# Nanobody changes against a Variovorax anti-sigma factor antagonist

Target, the anti-sigma factor antagonist: MEISSQTEGTHVLVINLREDNLDASNVAEFKETVLALIQPYAHVVLDLTGVKFIDSSGLGAMILCLRQLNARQGDIRLCNLSVTVLALFELMRMNRVFNIHSSREAAVASFG

Starting nanobody: QVQLVESGGGLVQAGGSLRLSCAASGYTSSIFEMGWYRQAPGKERELVAGIVVNIGITYYADSVKGRFTISRDNAKNTVYLQMNSLKPEDTAVYYCAALRIGSRTFDYWGQGTQVTVSS

The predicted pose of the binder on its target:
Amino acid sequence: MEISSQTEGTHVLVINLREDNLDASNVAEFKETVLALIQPYAHVVLDLTGVKFIDSSGLGAMILCLRQLNARQGDIRLCNLSVTVLALFELMRMNRVFNIHSSREAAVASFG
Amino acid sequence: QVQLVESGGGLVQAGGSLRLSCAASGYTSSIFEMGWYRQAPGKERELVAGIVVNIGITYYADSVKGRFTISRDNAKNTVYLQMNSLKPEDTAVYYCAALRIGSRTFDYWGQGTQVTVSS
Repeated sequence: MEISSQTEGTHVLVINLREDNLDASNVAEFKETVLALIQPYAHVVLDLTGVKFIDSSGLGAMILCLRQLNARQGDIRLCNLSVTVLALFELMRMNRVFNIHSSREAAVASFG
Repeated sequence: QVQLVESGGGLVQAGGSLRLSCAASGYTSSIFEMGWYRQAPGKERELVAGIVVNIGITYYADSVKGRFTISRDNAKNTVYLQMNSLKPEDTAVYYCAALRIGSRTFDYWGQGTQVTVSS
């Protein structure tokens, strides 16, 4: 699983998931890697450029990350969802769970 | 206002099983997500498992993955935590919690139910 990260400014971690999918086949590695990366941060952006499919396991892992950050007054915000993934999120009410932005820049700026 | 009542705790030998229940009452249409937390003596309260109520998406802390299962009754106001292959380190007070639509944190908490796993 290919995941990269970088800090924008002094306080926002941007994580790039470089996979076509987030599902049962790779979700364990996603959780392990991302939960470790976010430990010193409260403000996280997950960039989903190139992700074409997310199943219920993938959504569960993303919600776990969200709730862990929320417990320390943080958040994980999403950007660059494909049309297909965004439609899935709206159908499943995930747009009520996550703050979703059309660009990385907008997502980073949303933290102020 | 929502009230949460846990049940099903008790004493069990290592390797055993317990099933916790959490009944929700009151303004339950406002609930988006329910979860189980636990707190061992001298430790911080930690997330165990959660479920997005109407959709059924579940998630688990790594420490309980593969051993615990969160589920919801078709009656829709009760969630369960099936706990299998219990270990002494699972000993804690287990709390049911509910998150309202639009909230970022769990707003409602039960009184807790004690789970004790002996070796």

The site is largely helical. In the starting design, binder F32, I55, I57 and Y59 cover a mostly nonpolar surface that includes target L59, I63, L64, M92, M94 and V97. Binder E33, D62 and R104 form salt bridges with target R67, K31 and D75, respectively.

All structures and binding effects here are computed predictions, not experimental measurements. Numbering is sequential along each chain rather than by an antibody scheme. Every change is in the binder, and each mutant is compared with the parent sequence, the best design up to that point.

## I101L

Q: What does I101L do in CDR3?

A: It is predicted to be helpful and joins the parent sequence. I101 has no stable partner, whereas L101 rests against target R96. Moving the side-chain branch outward may improve the fit enough to offset the loss of binder R104's salt bridge to target D75.

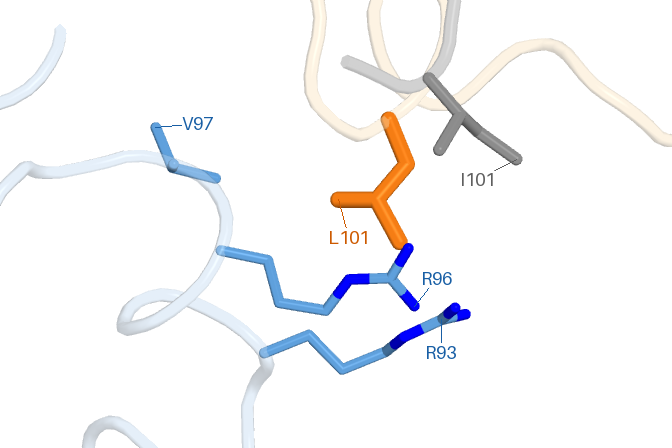
I101L beside target R93, R96 and V97, with the old side chain gray, the new one orange and target residues blue. Each close-up shows one of several predicted models, with close polar atoms joined by dashes; the text goes by what most predictions agree on, which may be fewer bonds.

## N54W

Q: How does N54W in CDR2 fare?

A: The mutant is predicted to bind more weakly, so N54 stays. Asparagine makes no lasting contact, while tryptophan reaches target M92 and R93. These added contacts do not explain the decline.

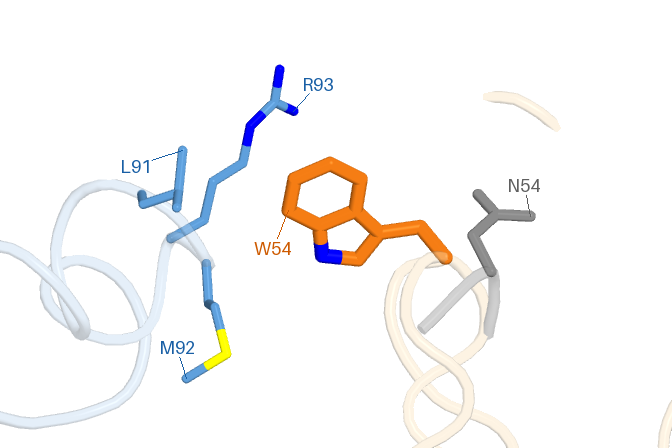
N54W with target L91, M92 and R93.

## Y59I

Q: What follows from Y59I in CDR2?

A: It is predicted to be very harmful and is dropped. Tyrosine lies across target G60, I63, L64 and R67, while isoleucine reaches only the first three. A broad ring probably covers this helix better than a short, branched chain.

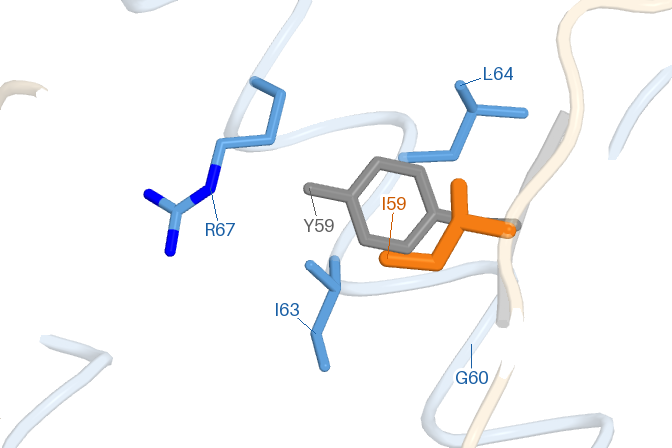
Y59I with target G60, I63, L64 and R67.

## I55L + L99R + F106Y

Q: What is the effect of I55L + L99R + F106Y?

A: The set is predicted to be harmless but offers no gain, so the parent sequence stands. In CDR2, L55 keeps the contact with target M92. In CDR3, Y106 only grazes target R67, as F106 does. R99 meets R67 more fully than leucine but brings like charges together, while binder R104 regains its bridge to target D75. Gains and costs may cancel.

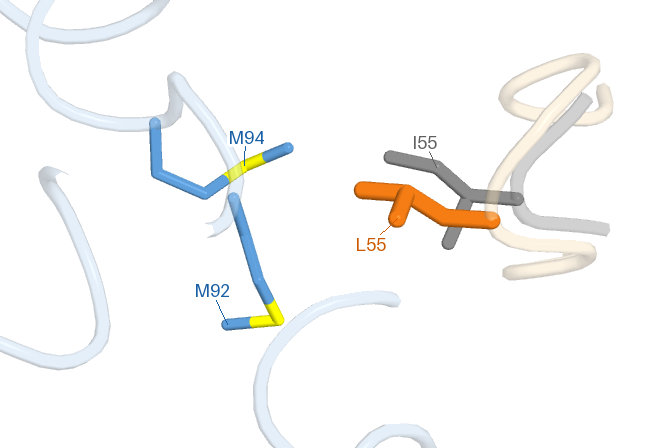
I55L with target M92 and M94.

## F32M + S103Q + F106Q

Q: How does F32M + S103Q + F106Q compare?

A: Much weaker binding is predicted, and the mutant is set aside. CDR1 position 32 shifts from target V97 to R96. Q103 loses serine's faint touch on target R67, and position 106 stays marginal there. Binder I57 and T105 gain target S56 and N70, respectively. Removing two aromatic rings may outweigh those gains, but no change is isolated.

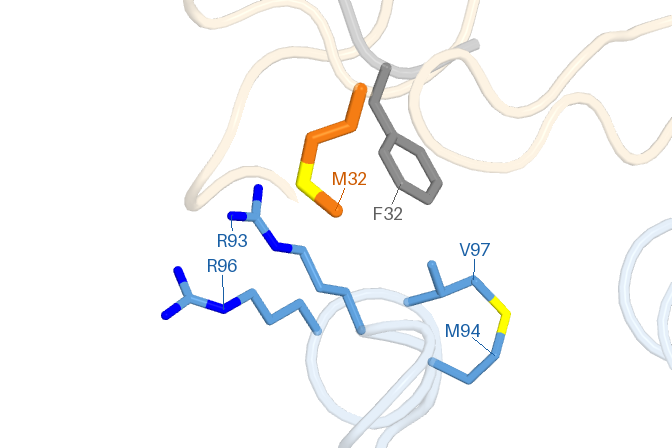
F32M with target R93, M94, R96 and V97.

## L99M + L101Y + F106N

Q: What happens with L99M + L101Y + F106N, all in CDR3?

A: Together they are predicted to be very harmful and are not kept. M99 sits more fully against target R67, while N106 loses touch with it. Y101 trades packing on target R96 for a hydrogen bond to R93, and binder R104 again pairs with target D75. The new polar contacts may not repay the lost nonpolar packing.

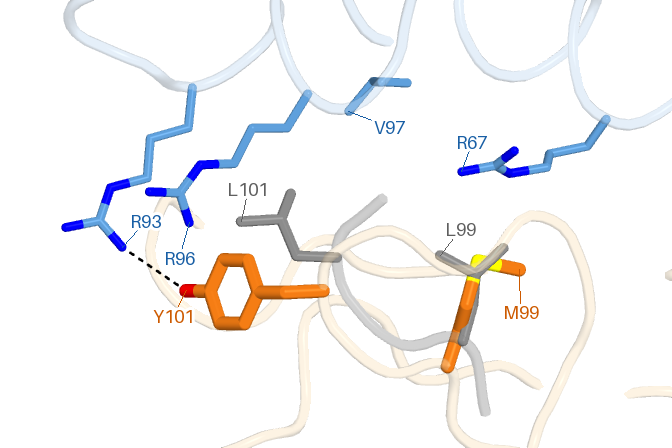
L101Y and L99M with target R67, R93 and R96.

## I57L + Y59T + L99M

Q: What does I57L + Y59T + L99M do?

A: This mutant is predicted to bind far more weakly and is discarded. In the parent sequence, binder I57 touches target L59, binder Y59 spans the same helix, and L99 grazes target R67. The mutant cannot be placed reliably on the target, so its contacts are unknown. Given Y59I, losing the tyrosine is a plausible contributor.

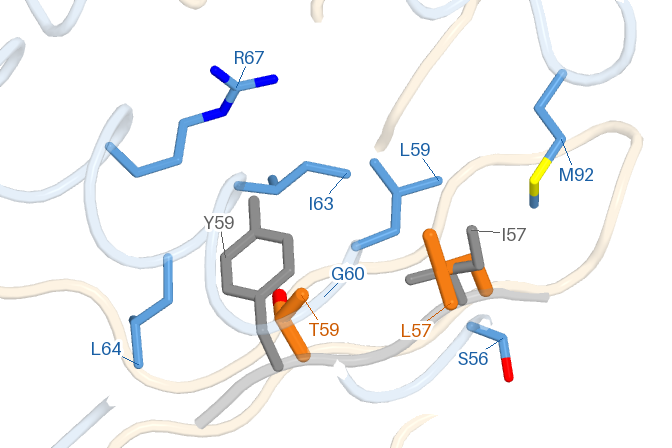
I57L and Y59T with target L59, G60, I63, L64 and R67.

## I57F + L99K + F106G

Q: How does I57F + L99K + F106G turn out?

A: It is predicted to be strongly harmful, leaving the parent sequence unchanged. F57 extends beyond target L59 to S56, G60 and I63, and binder F32 gains target R93, but binder Y59 loses target L64. K99 presses a positive charge against target R67, while G106 loses contact. Crowding, repulsion or a looser CDR3 could each contribute.

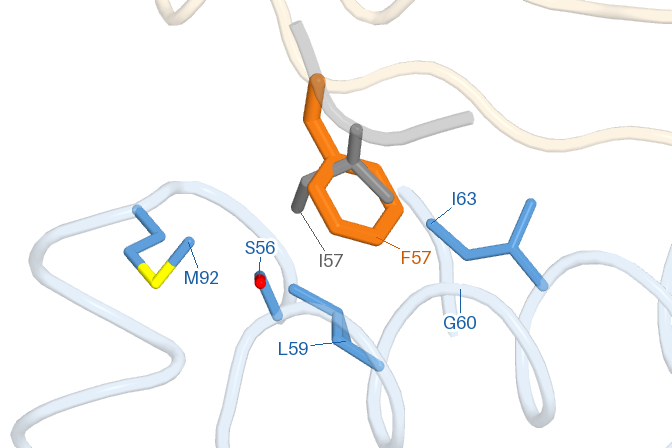
I57F with target S56, L59, G60 and I63.

## R104K

Q: What comes of R104K in CDR3?

A: The mutant is predicted to bind more tightly and becomes the parent sequence. Arginine hydrogen-bonds to the backbone of target V97, whereas lysine lies against target N70 and forms a salt bridge with D75. Binder L99 also settles onto target R67. Since the charge is unchanged, lysine's smaller tip probably fits this spot better.

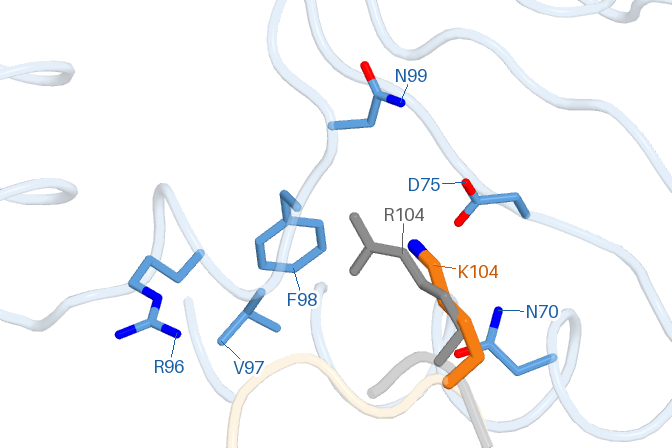
R104K with target N70, D75 and V97.

## V52I

Q: What does V52I do in CDR2?

A: It is predicted to be harmless, with no clear benefit, and is not adopted here. The extra carbon turns a glancing touch on target I63 into packing, but binder F32 loses target M94, perhaps an even trade.

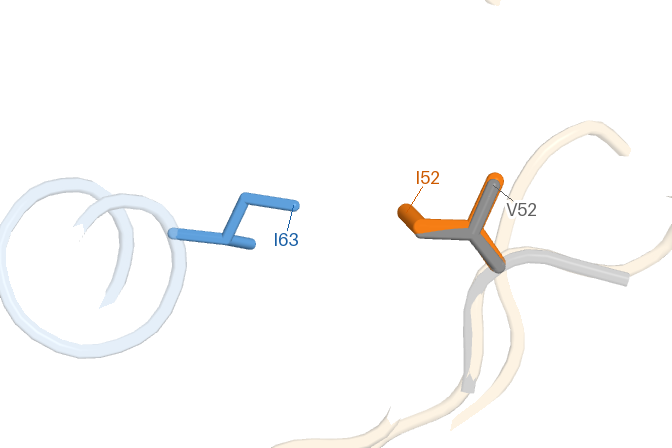
V52I with target I63.

## F32N + L99V + F106Y

Q: What is the outcome of F32N + L99V + F106Y?

A: The combination is predicted to be very harmful and is dropped. F32 contacts target R93, M94 and V97, while N32 merely brushes V97. V99 draws back from target R67, though Y106 keeps that contact. Binder K104 loses target N70 and D75, and binder Y60 loses its backbone hydrogen bond with target K31. Smaller side chains at 32 and 99 may loosen the whole interface.

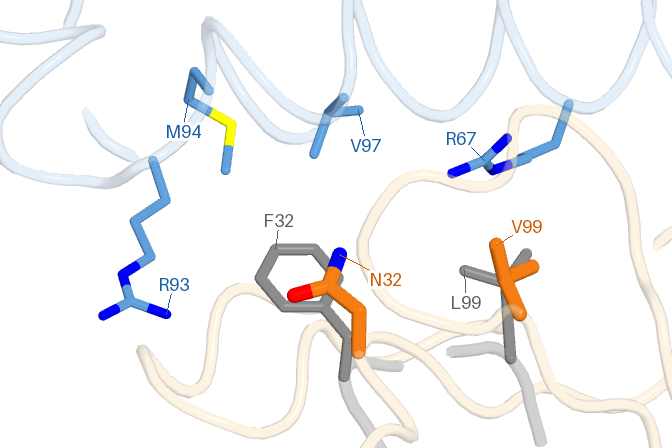
F32N and L99V with target R67, R93, M94 and V97.

## V52D + L99M + G102A

Q: How does V52D + L99M + G102A fare?

A: Binding is predicted to be much weaker, so none is kept. M99 still meets target R67, but D52 and A102 lose light contacts with target I63 and R96, respectively. Binder F32 loses target M94, and binder Y60 its bond with target K31. Placing a charge near the nonpolar patch is one possible cost.

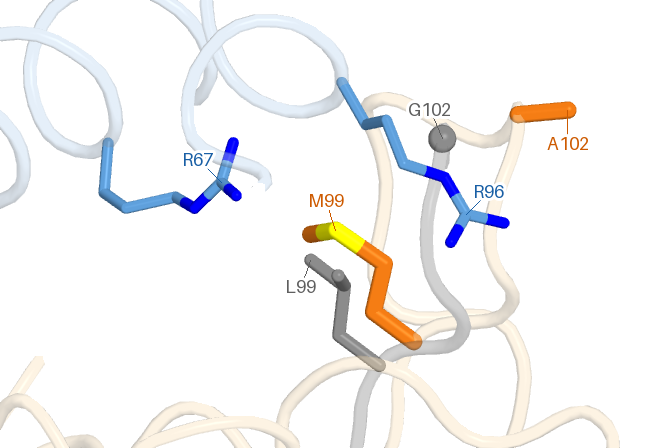
L99M and G102A with target R67 and R96.

## V52I + I57V + F106W

Q: What follows from V52I + I57V + F106W?

A: The set is predicted to be helpful, and all three enter the parent sequence. I52 closes onto target I63, V57 keeps target L59 while exchanging M92 for S56, and W106 offers target R67 a larger ring. Because V52I alone is neutral, the gain probably involves the other changes or their combination.

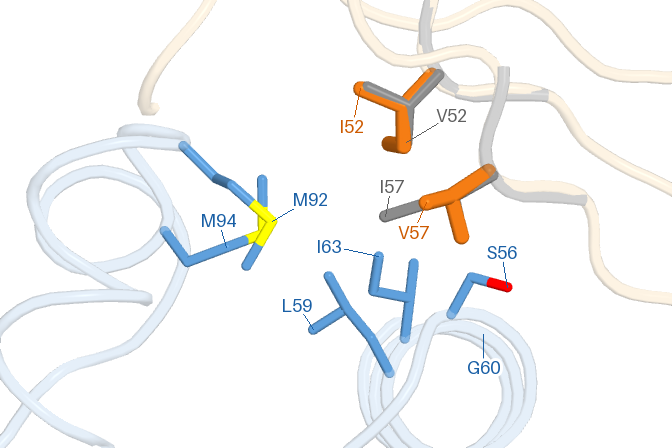
I57V and V52I with target S56, L59, I63 and M92.

## T58R + L99T + G102A

Q: What happens with T58R + L99T + G102A?

A: The mutant is predicted to bind far more weakly and is set aside. CDR2 position 58 still only skims target G60, as position 102 does target R96. T99 largely gives up leucine's packing on target R67, binder Y60 loses its bond with target K31, and binder K104 leaves target N70. The short, polar threonine is a suspect, though it is not tested alone.

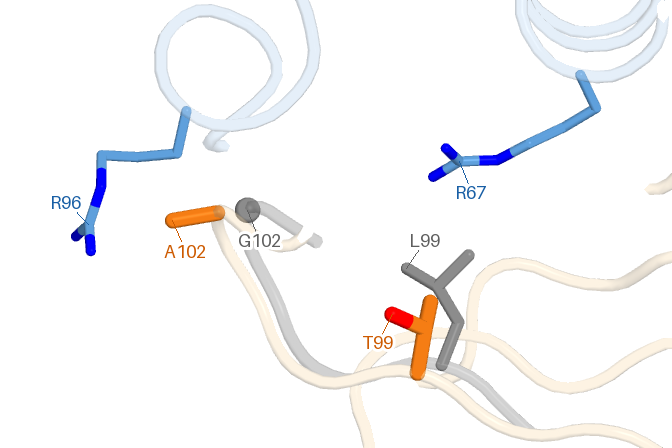
L99T and G102A with target R67 and R96.

## Y59E

Q: What is the effect of Y59E?

A: It is predicted to be very harmful, so tyrosine stays. Both side chains contact target G60, I63 and L64, but glutamate puts a charge on that nonpolar surface, where shedding water is probably costly. Binder K104 also loses the hydrogen bond it makes in this parent sequence to the backbone of target V97.

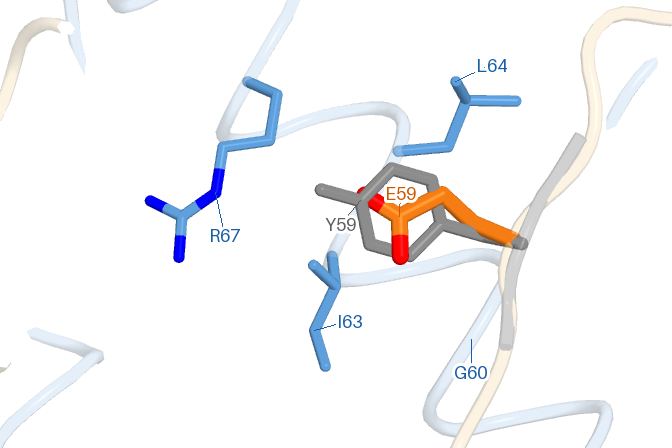
Y59E with target G60, I63, L64 and R67.

## L99D

Q: How does L99D compare?

A: Much weaker binding is predicted, and leucine is retained. D99 replaces packing on target R67 with a salt bridge, and binder Y59 also reaches R67. However, binder Y60 loses its bond with target K31, and binder K104 leaves target N70. With binder E33 already available to pair with R67, another acid may be worth less than leucine's nonpolar bulk.

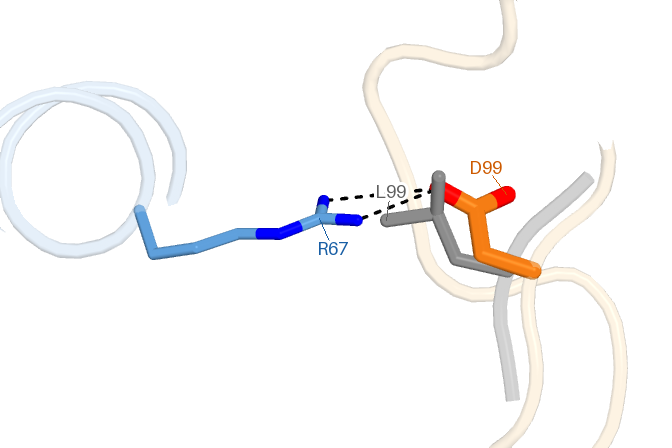
L99D with target R67.

## F32G + Y59F + K104T

Q: What does F32G + Y59F + K104T do?

A: It is predicted to be strongly harmful and is not carried forward. G32 gives up target M94 and V97. T104 loses the bonds to target D75 and V97, only brushing R67 and N70. F59 keeps tyrosine's contacts and adds target R67. Binder N54 and I55 gain target M92 and M94, while binder Y60 and W106 lose target K31 and R67, respectively. The losses at 32 and 104 seem the likelier causes, but Y59F cannot be judged separately.

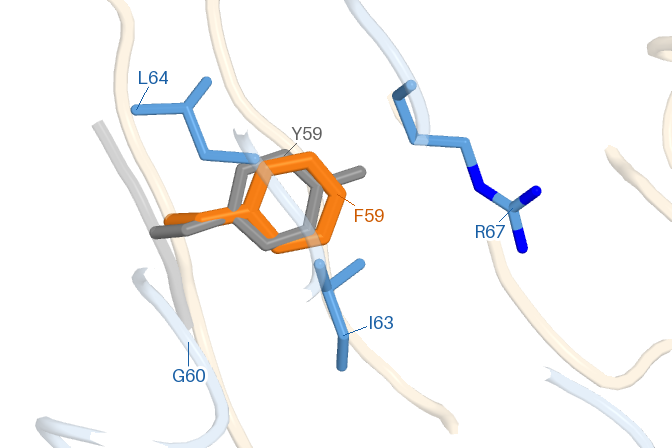
Y59F with target G60, I63, L64 and R67.

## The resulting design

The best design overall: QVQLVESGGGLVQAGGSLRLSCAASGYTSSIFEMGWYRQAPGKERELVAGIIVNIGVTYYADSVKGRFTISRDNAKNTVYLQMNSLKPEDTAVYYCAALRLGSKTWDYWGQGTQVTVSS

It carries V52I + I57V + L101 from I101L, along with R104K + F106W, and is predicted to bind far more tightly than the start, with a confidently modelled interface.

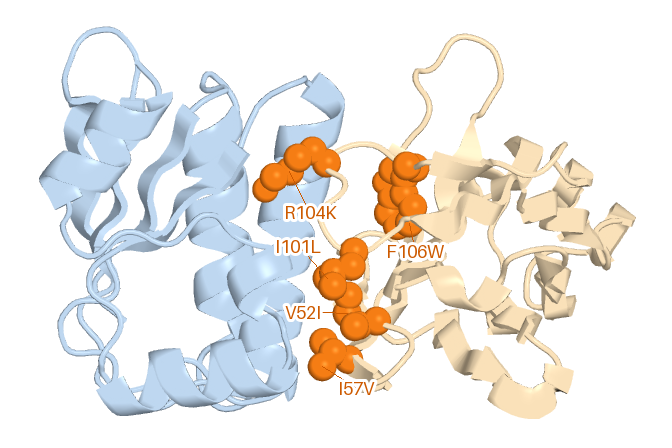
The final complex, with the target pale blue, the binder pale orange and side chains that differ from the start as orange spheres.

## What this target wants

The predictions favor nonpolar cover for the target helix around L59, I63 and L64, supplied by binder Y59, compact aliphatic residues at 52 and 57, and framework L47. Binder F32 and I55 cover target M92, M94 and V97. Around target R67, they favor binder E33 for charge pairing, with L99 and W106 for packing. Leucine at 101 suits target R96, lysine at 104 suits target N70 and D75, and binder Y60 and D62 hold target K31.

The predictions argue against isoleucine at binder position 59, acids at 59 or 99, and tryptophan at 54. Every mutant replacing F32 also fares badly, though always alongside other changes. An extra contact or salt bridge does not by itself bring tighter predicted binding.